# Designing a minibinder for an Acinetobacter SAD domain protein

How can a small helical protein grip a surface that mixes greasy side chains with exposed, polar backbone? It must cover the former while replacing the hydrogen bonds to water that the latter gives up. Here the surface belongs to a threonyl/alanyl tRNA synthetase SAD domain-containing protein from Acinetobacter. All structures and binding effects below come from computation, not experiment.

Target: MIKHLYLSGVTESFVEVVACTLLENGQFEIKLENTPFHPQGGGQPSDTGYIAESEVVHVAIENGTIIHLCKSAVALGRVYAKVDIQARRLHSRLHSAGHLIGHIVESYGWQPIKAQHWPNNSKVQFLATQNSEPVDSMYLETRLQAFIDADLAAKITLNENGFREIQFGELNAYPCGGTHVLSLSEVGNVKIIKMEIKKGKLTVHYALAKGILG

Starting binder: DDDDEELYEEFMELIRDAYMYYFQSGDEDFYKLIQALSKAAKELREDGEDEALSELIEEYSPVLRQIMRDFIL

The predicted pose of the binder on its target:
């Protein structure tokens, strides 16, 4: 089994193009032996970028294989690929923020059940337990900002089962195949847009705060 | 109908997440399960076997979620 380059945080590399198929919509389905592109999944949007001179507009999993939907054909063989680092960084900031929300809300007795880390539609969902306590949005923002201001470092390790884990400072490690910031100050300010409870499910909607300087 | 389409799309999303888990874990038995479920769901959908498709999803969604329970965030 190949461990794909995106799992190691690689954003550009020589890659081996193993298939290129013209689709009915005029796009090309390109397969790489090993890809630096994170496919859509695990709550994170797909990467974009370039394989050689061809723009990658979407990366998906079809039939157990990572495919790259591209605007033009690429010859089979060794080429250079580049992930769009601005989009990758945005997705990583959102994903790391989602983990912090998960840690904080879980410490109040809620069980995380789903997350998505999408620009303009990021959220983490939790189930109530017998130990659940109310969580205030302003308090959550304060706790988030404390971790971010402390600039906890991200550590990527393998657990005893060989799974990739992400750990921020001394917070519990969490298995995750997504991309993350290298330290929490890179997340920036996080806003809790709203929190809602329906049928024992708590949904925390969040976004990265916008600022004139970033 | 719309409920059947939503159920199918949610299951295929779960299948994608399961492949993401496989890419990290290397669990070949899980990979075979994912492939079998994906193939079965697609064939049942194409054949219009809505009741059988719903039964497959209801039976195996909890199985996949339990295996992947640590990959939530």
């Amino acid at each position: 089994m190949i461990k794909h380059l995106y799992l190691s945080g690689v954003t550009e590399s020589f890659v081996e193009v193993v298939a290129c198929t013209l689709l009915e919509n005029g796009q090309f389905e390109i397969k790489l032996e090993n890809t630096p592109f994170h496919p859509q999944g695990g709550g994170q949007p797909s990467d974009t970028g370039y394989i050689a001179e061809s723009e990658v507009v979407h990366v998906a999993i079809e039939n157990g294989t990572i495919i790259h939907l591209c605007k033009s054909a690429v010859a089979l063989g060794r080429v250079y690929a580049k992930v769009d680092i601005q989009a990758r960084r945005l997705h990583s900031r959102l994903h790391s923020a989602g983990h912090l929300i998960g840690h904080i809300v879980e410490s109040y007795g809620w069980q995380p059940i789903k997350a998505q880390h999408w620009p303009n539609n990021s959220k983490v969902q939790f189930l109530a337990t017998q130990n659940s306590e109310p969580v205030d949005s302003m308090y959550l923002e304060t706790r988030l900002q404390a971790f971010i201001d402390a600039d906890l470092a991200a550590k990527i390790t393998l657990n005893e089962n060989g799974f990739r884990e992400i750990q921020f400072g001394e917070l519990n490690a969490y298995p995750c195949g997504g991309t993350h910031v290298l330290s929490l100050s890179e997340v920036g300010n996080v806003k809790i847009i709203k929190m809602e409870i329906k049928k024992g499910k708590l949904t925390v909607h969040y976004a990265l705060a916008k600022g004139i300087l970033g | 109908d719309d409920d059947d389409e939503e159920l199918y799309e949610e299951f295929m999303e779960l299948i994608r997440d399961a492949y993401m888990y496989y890419f990290q874990s290397g669990d070949e038995d899980f990979y075979k399960l994912i492939q079998a479920l994906s193939k079965a769901a697609k064939e049942l959908r194409e054949d219009g076997e809505d009741e059988a498709l719903s039964e497959l999803i209801e039976e195996y969604s909890p199985v996949l979620r339990q295996i992947m329970r640590d990959f939530i965030l």

The 73-residue binder has three helices and a short tail. Each variant is built on and compared with the working design, the best so far. Residues belong to the binder unless marked as the target's.

## The tail and its neighboring helices

Problem: What follows from changing Tyr22 to Phe in helix 1 and the terminal Leu73 to Val?

Solution: The variant scores far below the starting design. Phe22 still rests against target Met1, but Val73 loses leucine's backbone hydrogen bonds to target His95 and Tyr174. The shorter side chain may seat the tail poorly, though neither mutation is tested alone.

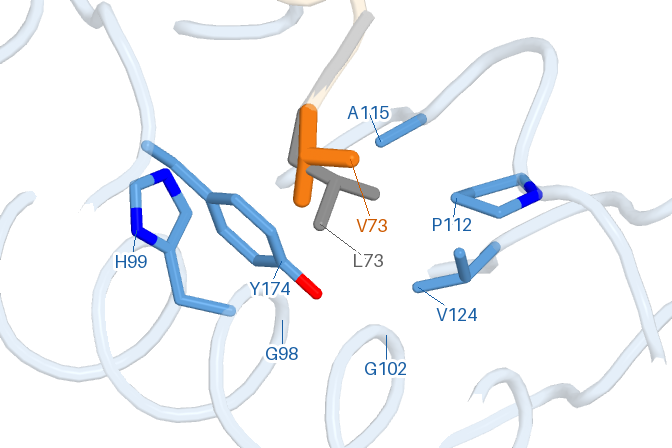
Leu73 to Val near target His99, Pro112 and Tyr174, with the old side chain gray, the new orange and target residues blue. Only one of the repeated predictions is pictured each time, with dashes for its possible hydrogen bonds; only those that persist from model to model count as bonds in the text.

Problem: How does Ser38 to Glu, in helix 2, fare?

Solution: It outperforms in silico and becomes the working design. Serine has no lasting contact, whereas the longer glutamate hydrogen-bonds to the backbone of target Asn63. Tyr31 also settles against target Gly64, and these gains apparently outweigh Lys42 losing its bond to target Asn63.

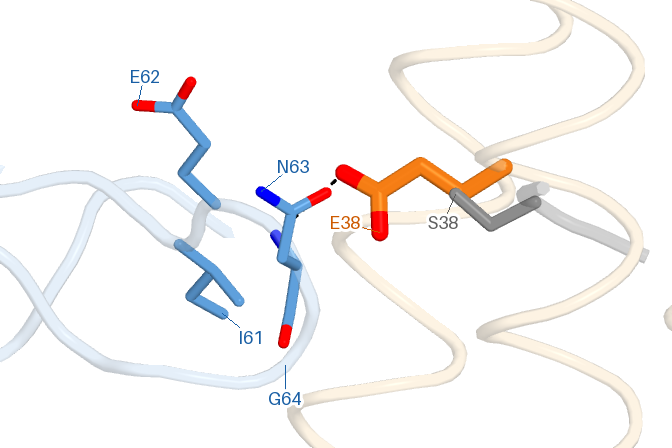
Ser38 to Glu beside target Glu62 and Asn63.

Problem: What about Glu28 to Trp in helix 2, with Phe71 to Leu in the tail?

Solution: The pair underperforms badly in silico. Glu28 only grazes target Met1, while Phe71 lies against target Phe163, Pro175 and Cys176. Losing that ring may matter, but the variant has no reliable modelled placement to inspect.

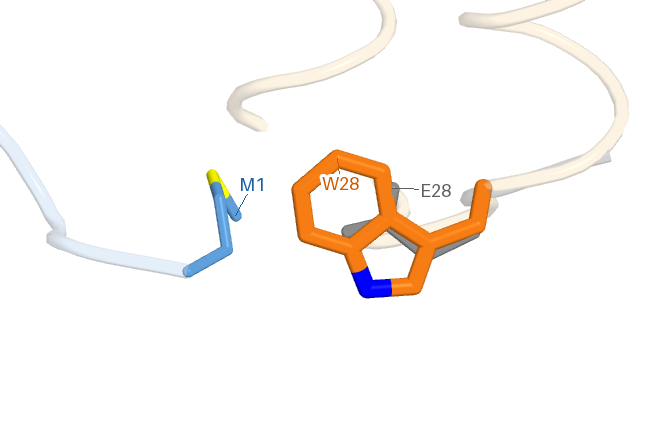
Glu28 to Trp near target Met1, with the variant overlaid on the earlier pose.

Problem: Suppose Glu13 in helix 1 and Glu28 both change to Leu?

Solution: This scores far below the working design. Leucine cannot reproduce Glu13's salt bridge to target Lys114, but the binding position is again too uncertain to establish a cause.

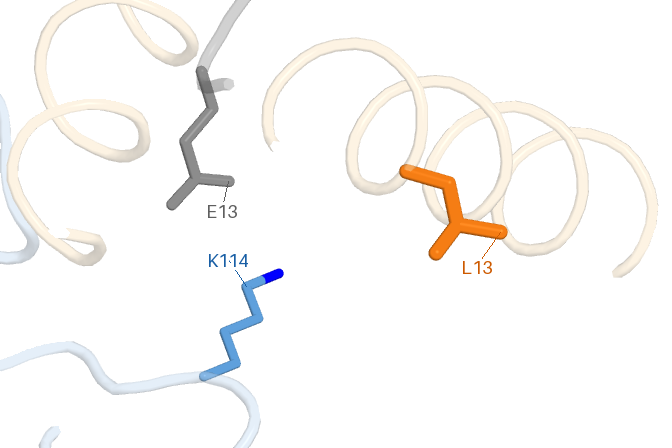
Glu13 to Leu near target Lys114, with the variant overlaid on the earlier pose.

Problem: What happens with Asp17 to Asn in helix 1 and Ile72 to Val in the tail?

Solution: The variant scores above the working design and replaces it. Asn17 preserves the hydrogen bond to target Gly42's backbone. Val72 stays on target Pro112 and Ile113, leaves target Lys114, and gains a backbone-to-backbone bond with target Ala115. Its smaller size may let the chains approach more closely.

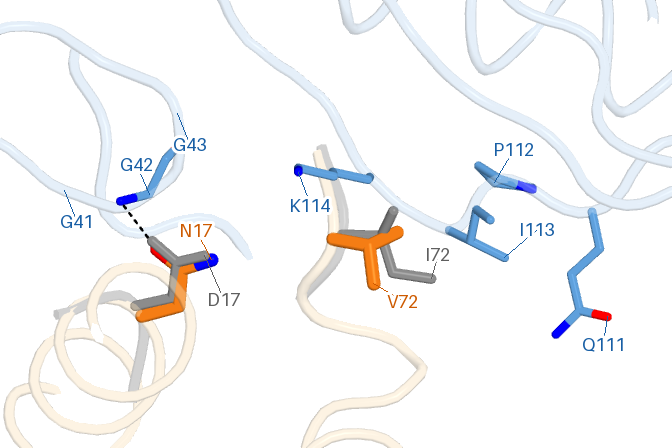
Ile72 to Val and Asp17 to Asn, with target Pro112, Ile113 and Gly42.

## Along the helical bundle

Problem: Do Tyr31 to Leu in helix 2 and Arg65 to Glu in helix 3 help or hurt?

Solution: Together they outperform in silico and are carried forward. Leu31 merely brushes target Gly64, which tyrosine covered, and position 65 has no stable contact either way. The benefit may be indirect: Glu38 no longer sits close to the like-charged target Glu62, Gln35 meets target Asn63, and Glu13 trades its salt bridge for a hydrogen bond to target Gln40.

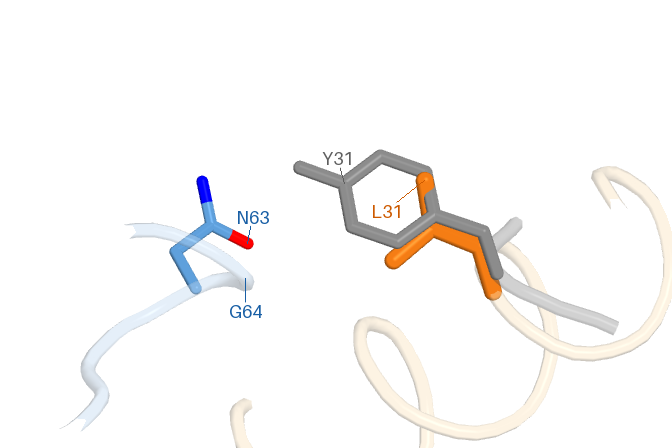
Tyr31 to Leu beside target Asn63 and Gly64.

Problem: How do Glu10 to Asp in helix 1 and Gln35 to Ser in helix 2 compare?

Solution: They score far below the working design. Asp10 gains a salt bridge to target Lys114, but Ser35 loses glutamine's hydrogen bonds and packing with target Asn63. Serine is probably too short to reach.

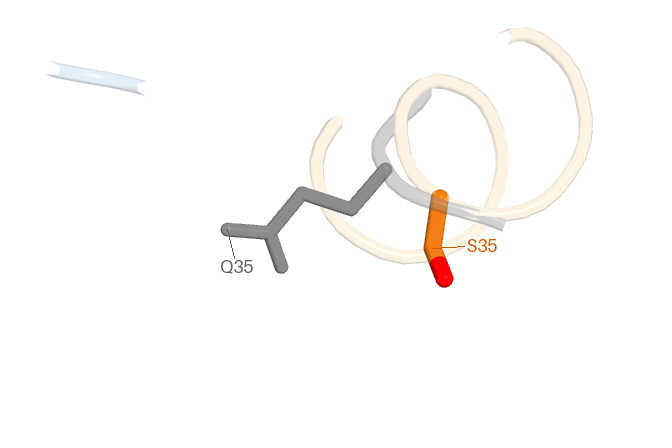
Gln35 to Ser, with the old binder overlaid on the new pose and no target residue near enough to draw.

Problem: What comes of Arg16 to Tyr in helix 1 and Asp50 to Tyr in helix 3?

Solution: This variant outperforms in silico and is the new working design. Tyr16 lies against target Gln40 as arginine did, and position 50 stays off the interface, so neither directly explains the gain. Elsewhere, Phe23 gains packing and a backbone bond with target Ile2, while the tail loses backbone bonds to target Tyr174.

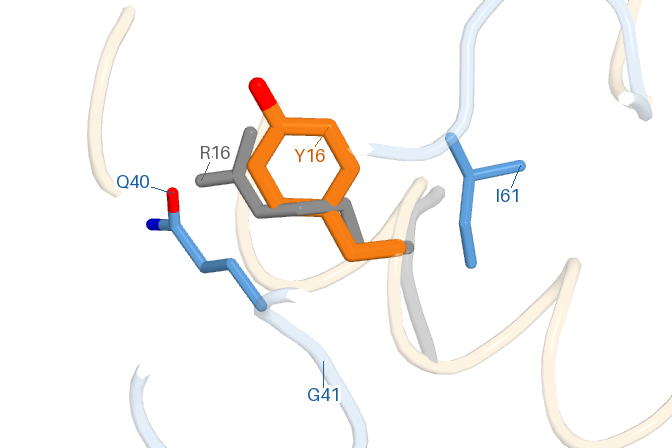
Arg16 to Tyr near target Gln40, Gly41 and Ile61.

## The face of the first helix

Problem: What is the effect of Tyr19 to Arg with Gln24 to Asn, both in helix 1?

Solution: The variant underperforms sharply in silico. Arg19 forms a salt bridge with target Glu62 but gives up tyrosine's contacts with target Asn63 and Gly64. The shorter Asn24 keeps the hydrogen bond to target Arg164's backbone and loses the one to target Cys176. Either loss could contribute.

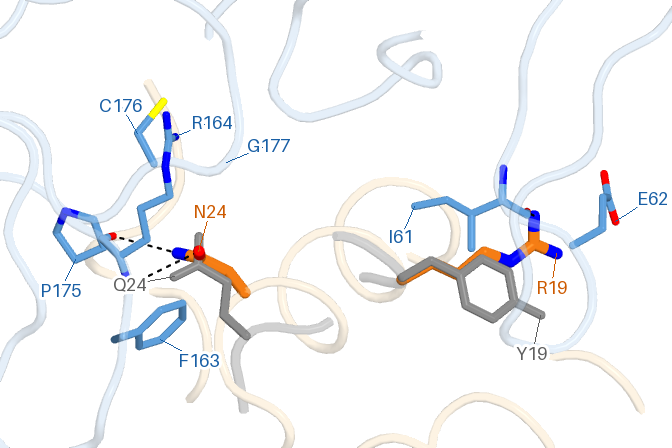
Gln24 to Asn and Tyr19 to Arg, with target Arg164, Cys176, Ile61 and Glu62.

Problem: What if Asn17 reverts to Asp?

Solution: It scores about level, and the working design keeps Asn17. Aspartate hydrogen-bonds to target Gly42's backbone, which asparagine now hardly reaches. This indifference suggests that Val72 drove the earlier joint gain, although the surrounding sequence has since changed.

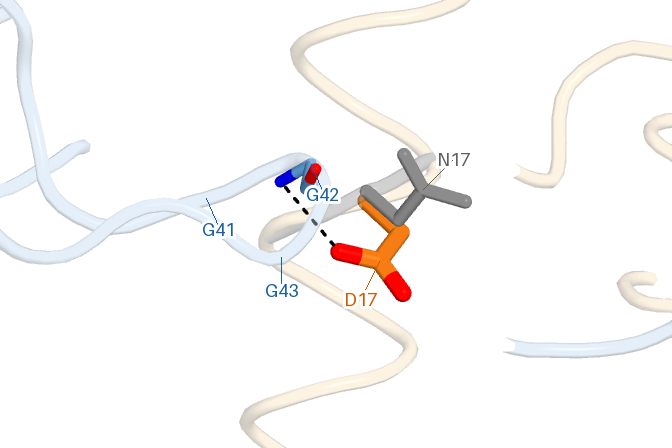
Asn17 to Asp beside target Gly41, Gly42 and Gly43.

Problem: How does Gln24 to Ile do on its own?

Solution: It scores far below the working design. Ile24 packs against target Arg164, Pro175 and Cys176, with a backbone bond to the arginine, but loses target Phe163 and the hydrogen bond to target Cys176. Exposed backbone here probably needs glutamine's polar tip.

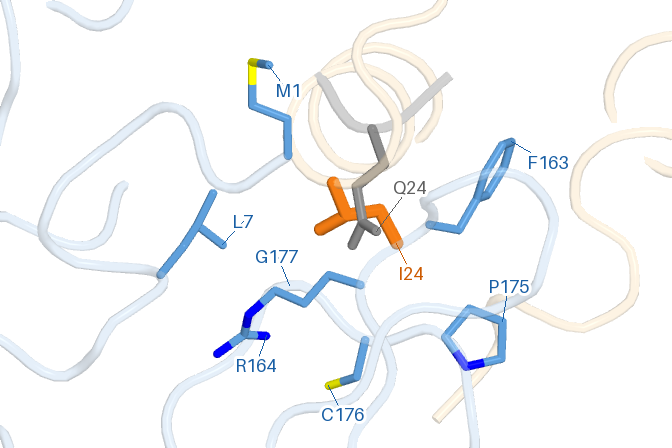
Gln24 to Ile among target Phe163, Arg164 and Cys176.

## Where the first helix and tail meet the target

Problem: What results from Tyr19 to Ile with Phe71 to Lys?

Solution: In silico, the pair underperforms by a wide margin. Ile19 retains only target Ile61, and Lys71 loses target Phe163 and Cys176 despite a new backbone bond to target Tyr174. Both rings appear to cover surface that their replacements cannot.

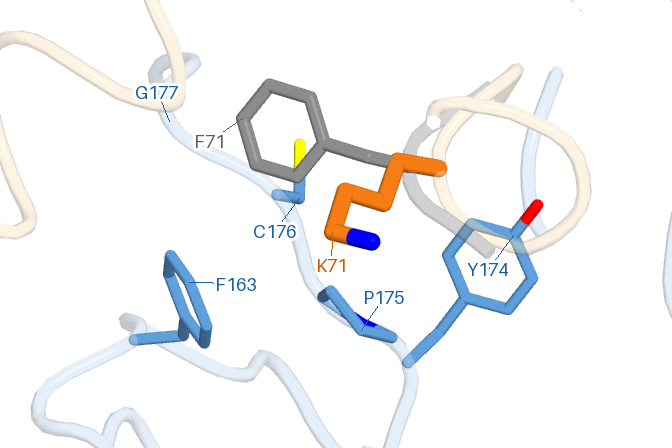
Phe71 to Lys near target Phe163, Tyr174 and Pro175.

Problem: And Phe71 to Lys alone?

Solution: It too scores far below, so this mutation suffices for a large predicted loss. Lysine touches target Phe163 and Pro175 but misses target Cys176. A flexible, charged chain likely suits this nonpolar patch poorly.

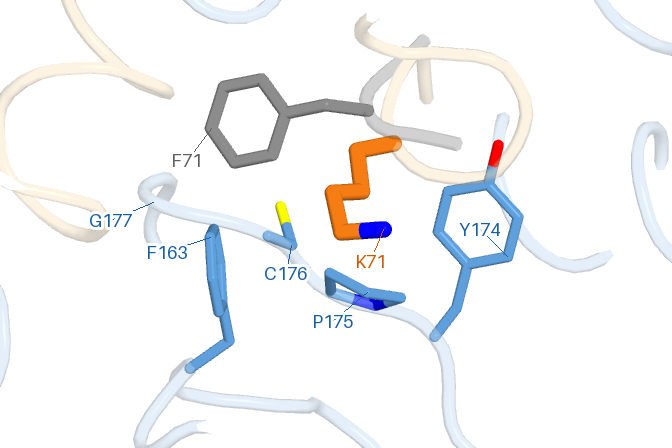
Phe71 to Lys alone, beside target Phe163, Pro175 and Cys176.

Problem: How does Met20 to Tyr, in helix 1, turn out?

Solution: It underperforms in silico. Tyrosine keeps methionine's packing on target His38, Gly41, Ile61 and Gly177 and adds hydrogen bonds to the histidine and nearby glycines. Yet Phe23 loses target Ile2. The rigid ring may shift the helix, so richer local contact need not mean a better overall fit.

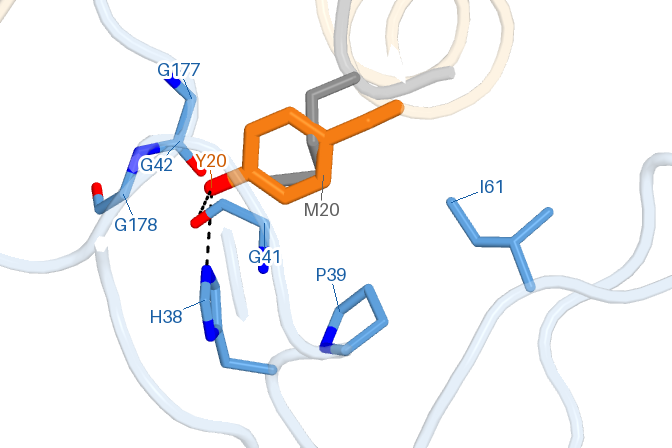
Met20 to Tyr among target His38, Gly41, Ile61 and Gly177.

Problem: What about Tyr19 to Phe with Phe23 to Trp, both in helix 1?

Solution: The result is far below the working design. Phe19 packs as before but, lacking a hydroxyl, loses the hydrogen bond to target Gly64. The bulkier Trp23 leaves target Ile2 and Ile61 and meets target His4. Their separate costs are unknown.

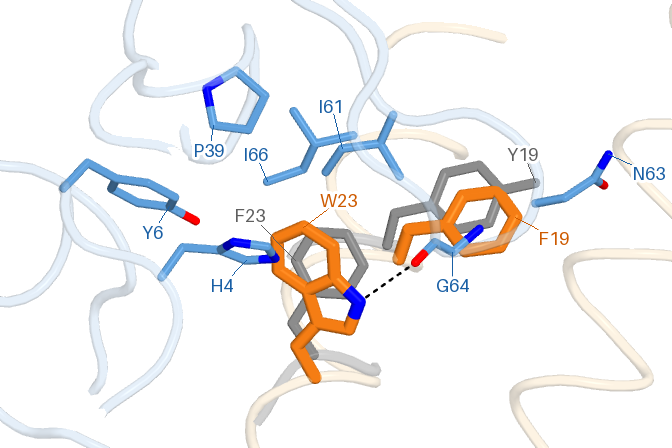
Phe23 to Trp and Tyr19 to Phe, with target His4, Ile61, Gly64 and Ile66.

Problem: What happens on changing Gln24 to Met and Glu38 to Leu?

Solution: This variant scores below the working design. Met24 adds packing on target Leu7 but loses glutamine's hydrogen bonds, and Leu38 lets go of target Glu62 and Asn63. Extra nonpolar contact seemingly cannot repay the lost polar bonds.

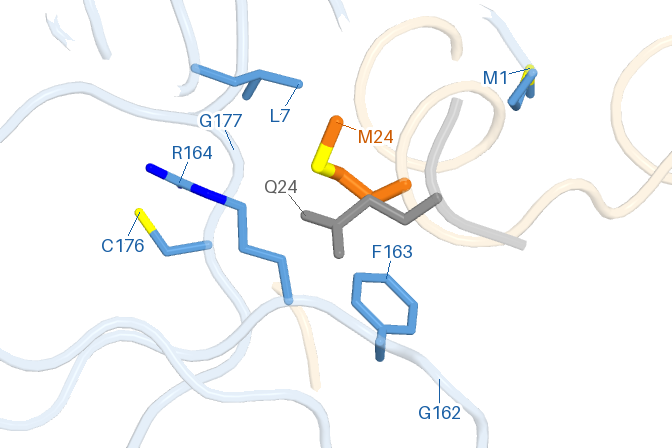
Gln24 to Met near target Leu7, Phe163 and Arg164.

Problem: How does the tail respond to Asp70 to Glu and Val72 to Tyr?

Solution: The variant underperforms in silico. Position 70 only skims target Pro175 either way. Tyr72 stays on target Pro112 and Ile113 but loses the backbone bond to target Ala115, as the larger isoleucine also lacked, consistent with a preference for small size.

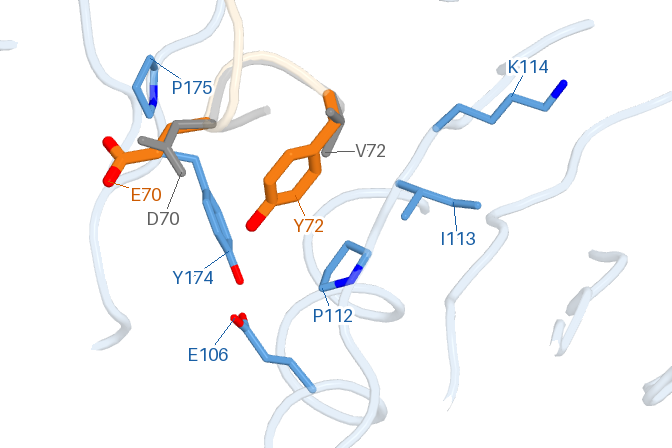
Val72 to Tyr and Asp70 to Glu, with target Pro112, Ile113 and Pro175.

Problem: What does Phe23 to Ser do alongside Gln24 to Met?

Solution: The combination scores below the working design. Ser23 abandons target Ile2, Ile61 and Ile66, probably leaving that greasy patch uncovered, and Met24 again lacks glutamine's hydrogen bonds.

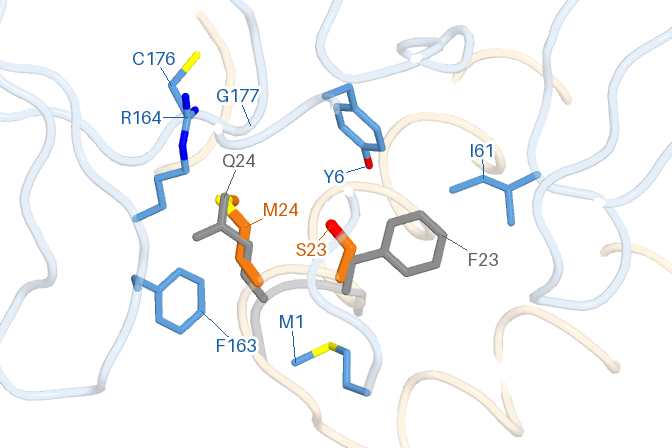
Gln24 to Met and Phe23 to Ser, with target Met1, Ile61, Phe163 and Cys176.

## The interface as a whole

The best design carries Tyr16, Asn17, Leu31, Glu38, Tyr50, Glu65 and Val72. It scores far above the start, with a confidently predicted interface.

Final binder: DDDDEELYEEFMELIYNAYMYYFQSGDEDFLKLIQALEKAAKELREDGEYEALSELIEEYSPVLEQIMRDFVL

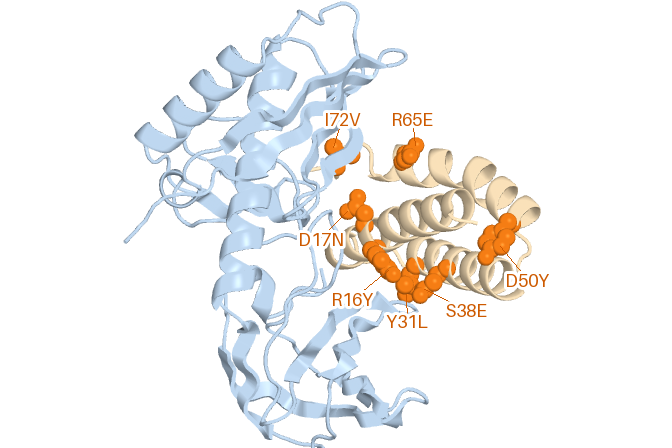
The final complex, with the target pale blue, the binder pale orange and changed side chains as orange spheres.

In helix 1, the predictions favor Tyr19 against target Ile61 and Gly64, flexible Met20 beside target His38, Phe23 on the target's isoleucines, and Gln24 bonding to the backbone of target Arg164 and Cys176. Position 17 accepts Asp or Asn. In helix 2, they favor long polar side chains, Gln35 and Glu38, reaching target Asn63. In the tail, they favor aromatic Phe71 on target Phe163, Pro175 and Cys176, compact Val72 by target Pro112, and Leu73 against target His99 and Tyr174.

The support is firmest at positions 20, 24, 38 and 71, where single mutations change the outcome. The predictions argue against tyrosine at 20, nonpolar replacements at 24 and lysine at 71, and, less directly, against trading established packing and hydrogen bonds for a new salt bridge.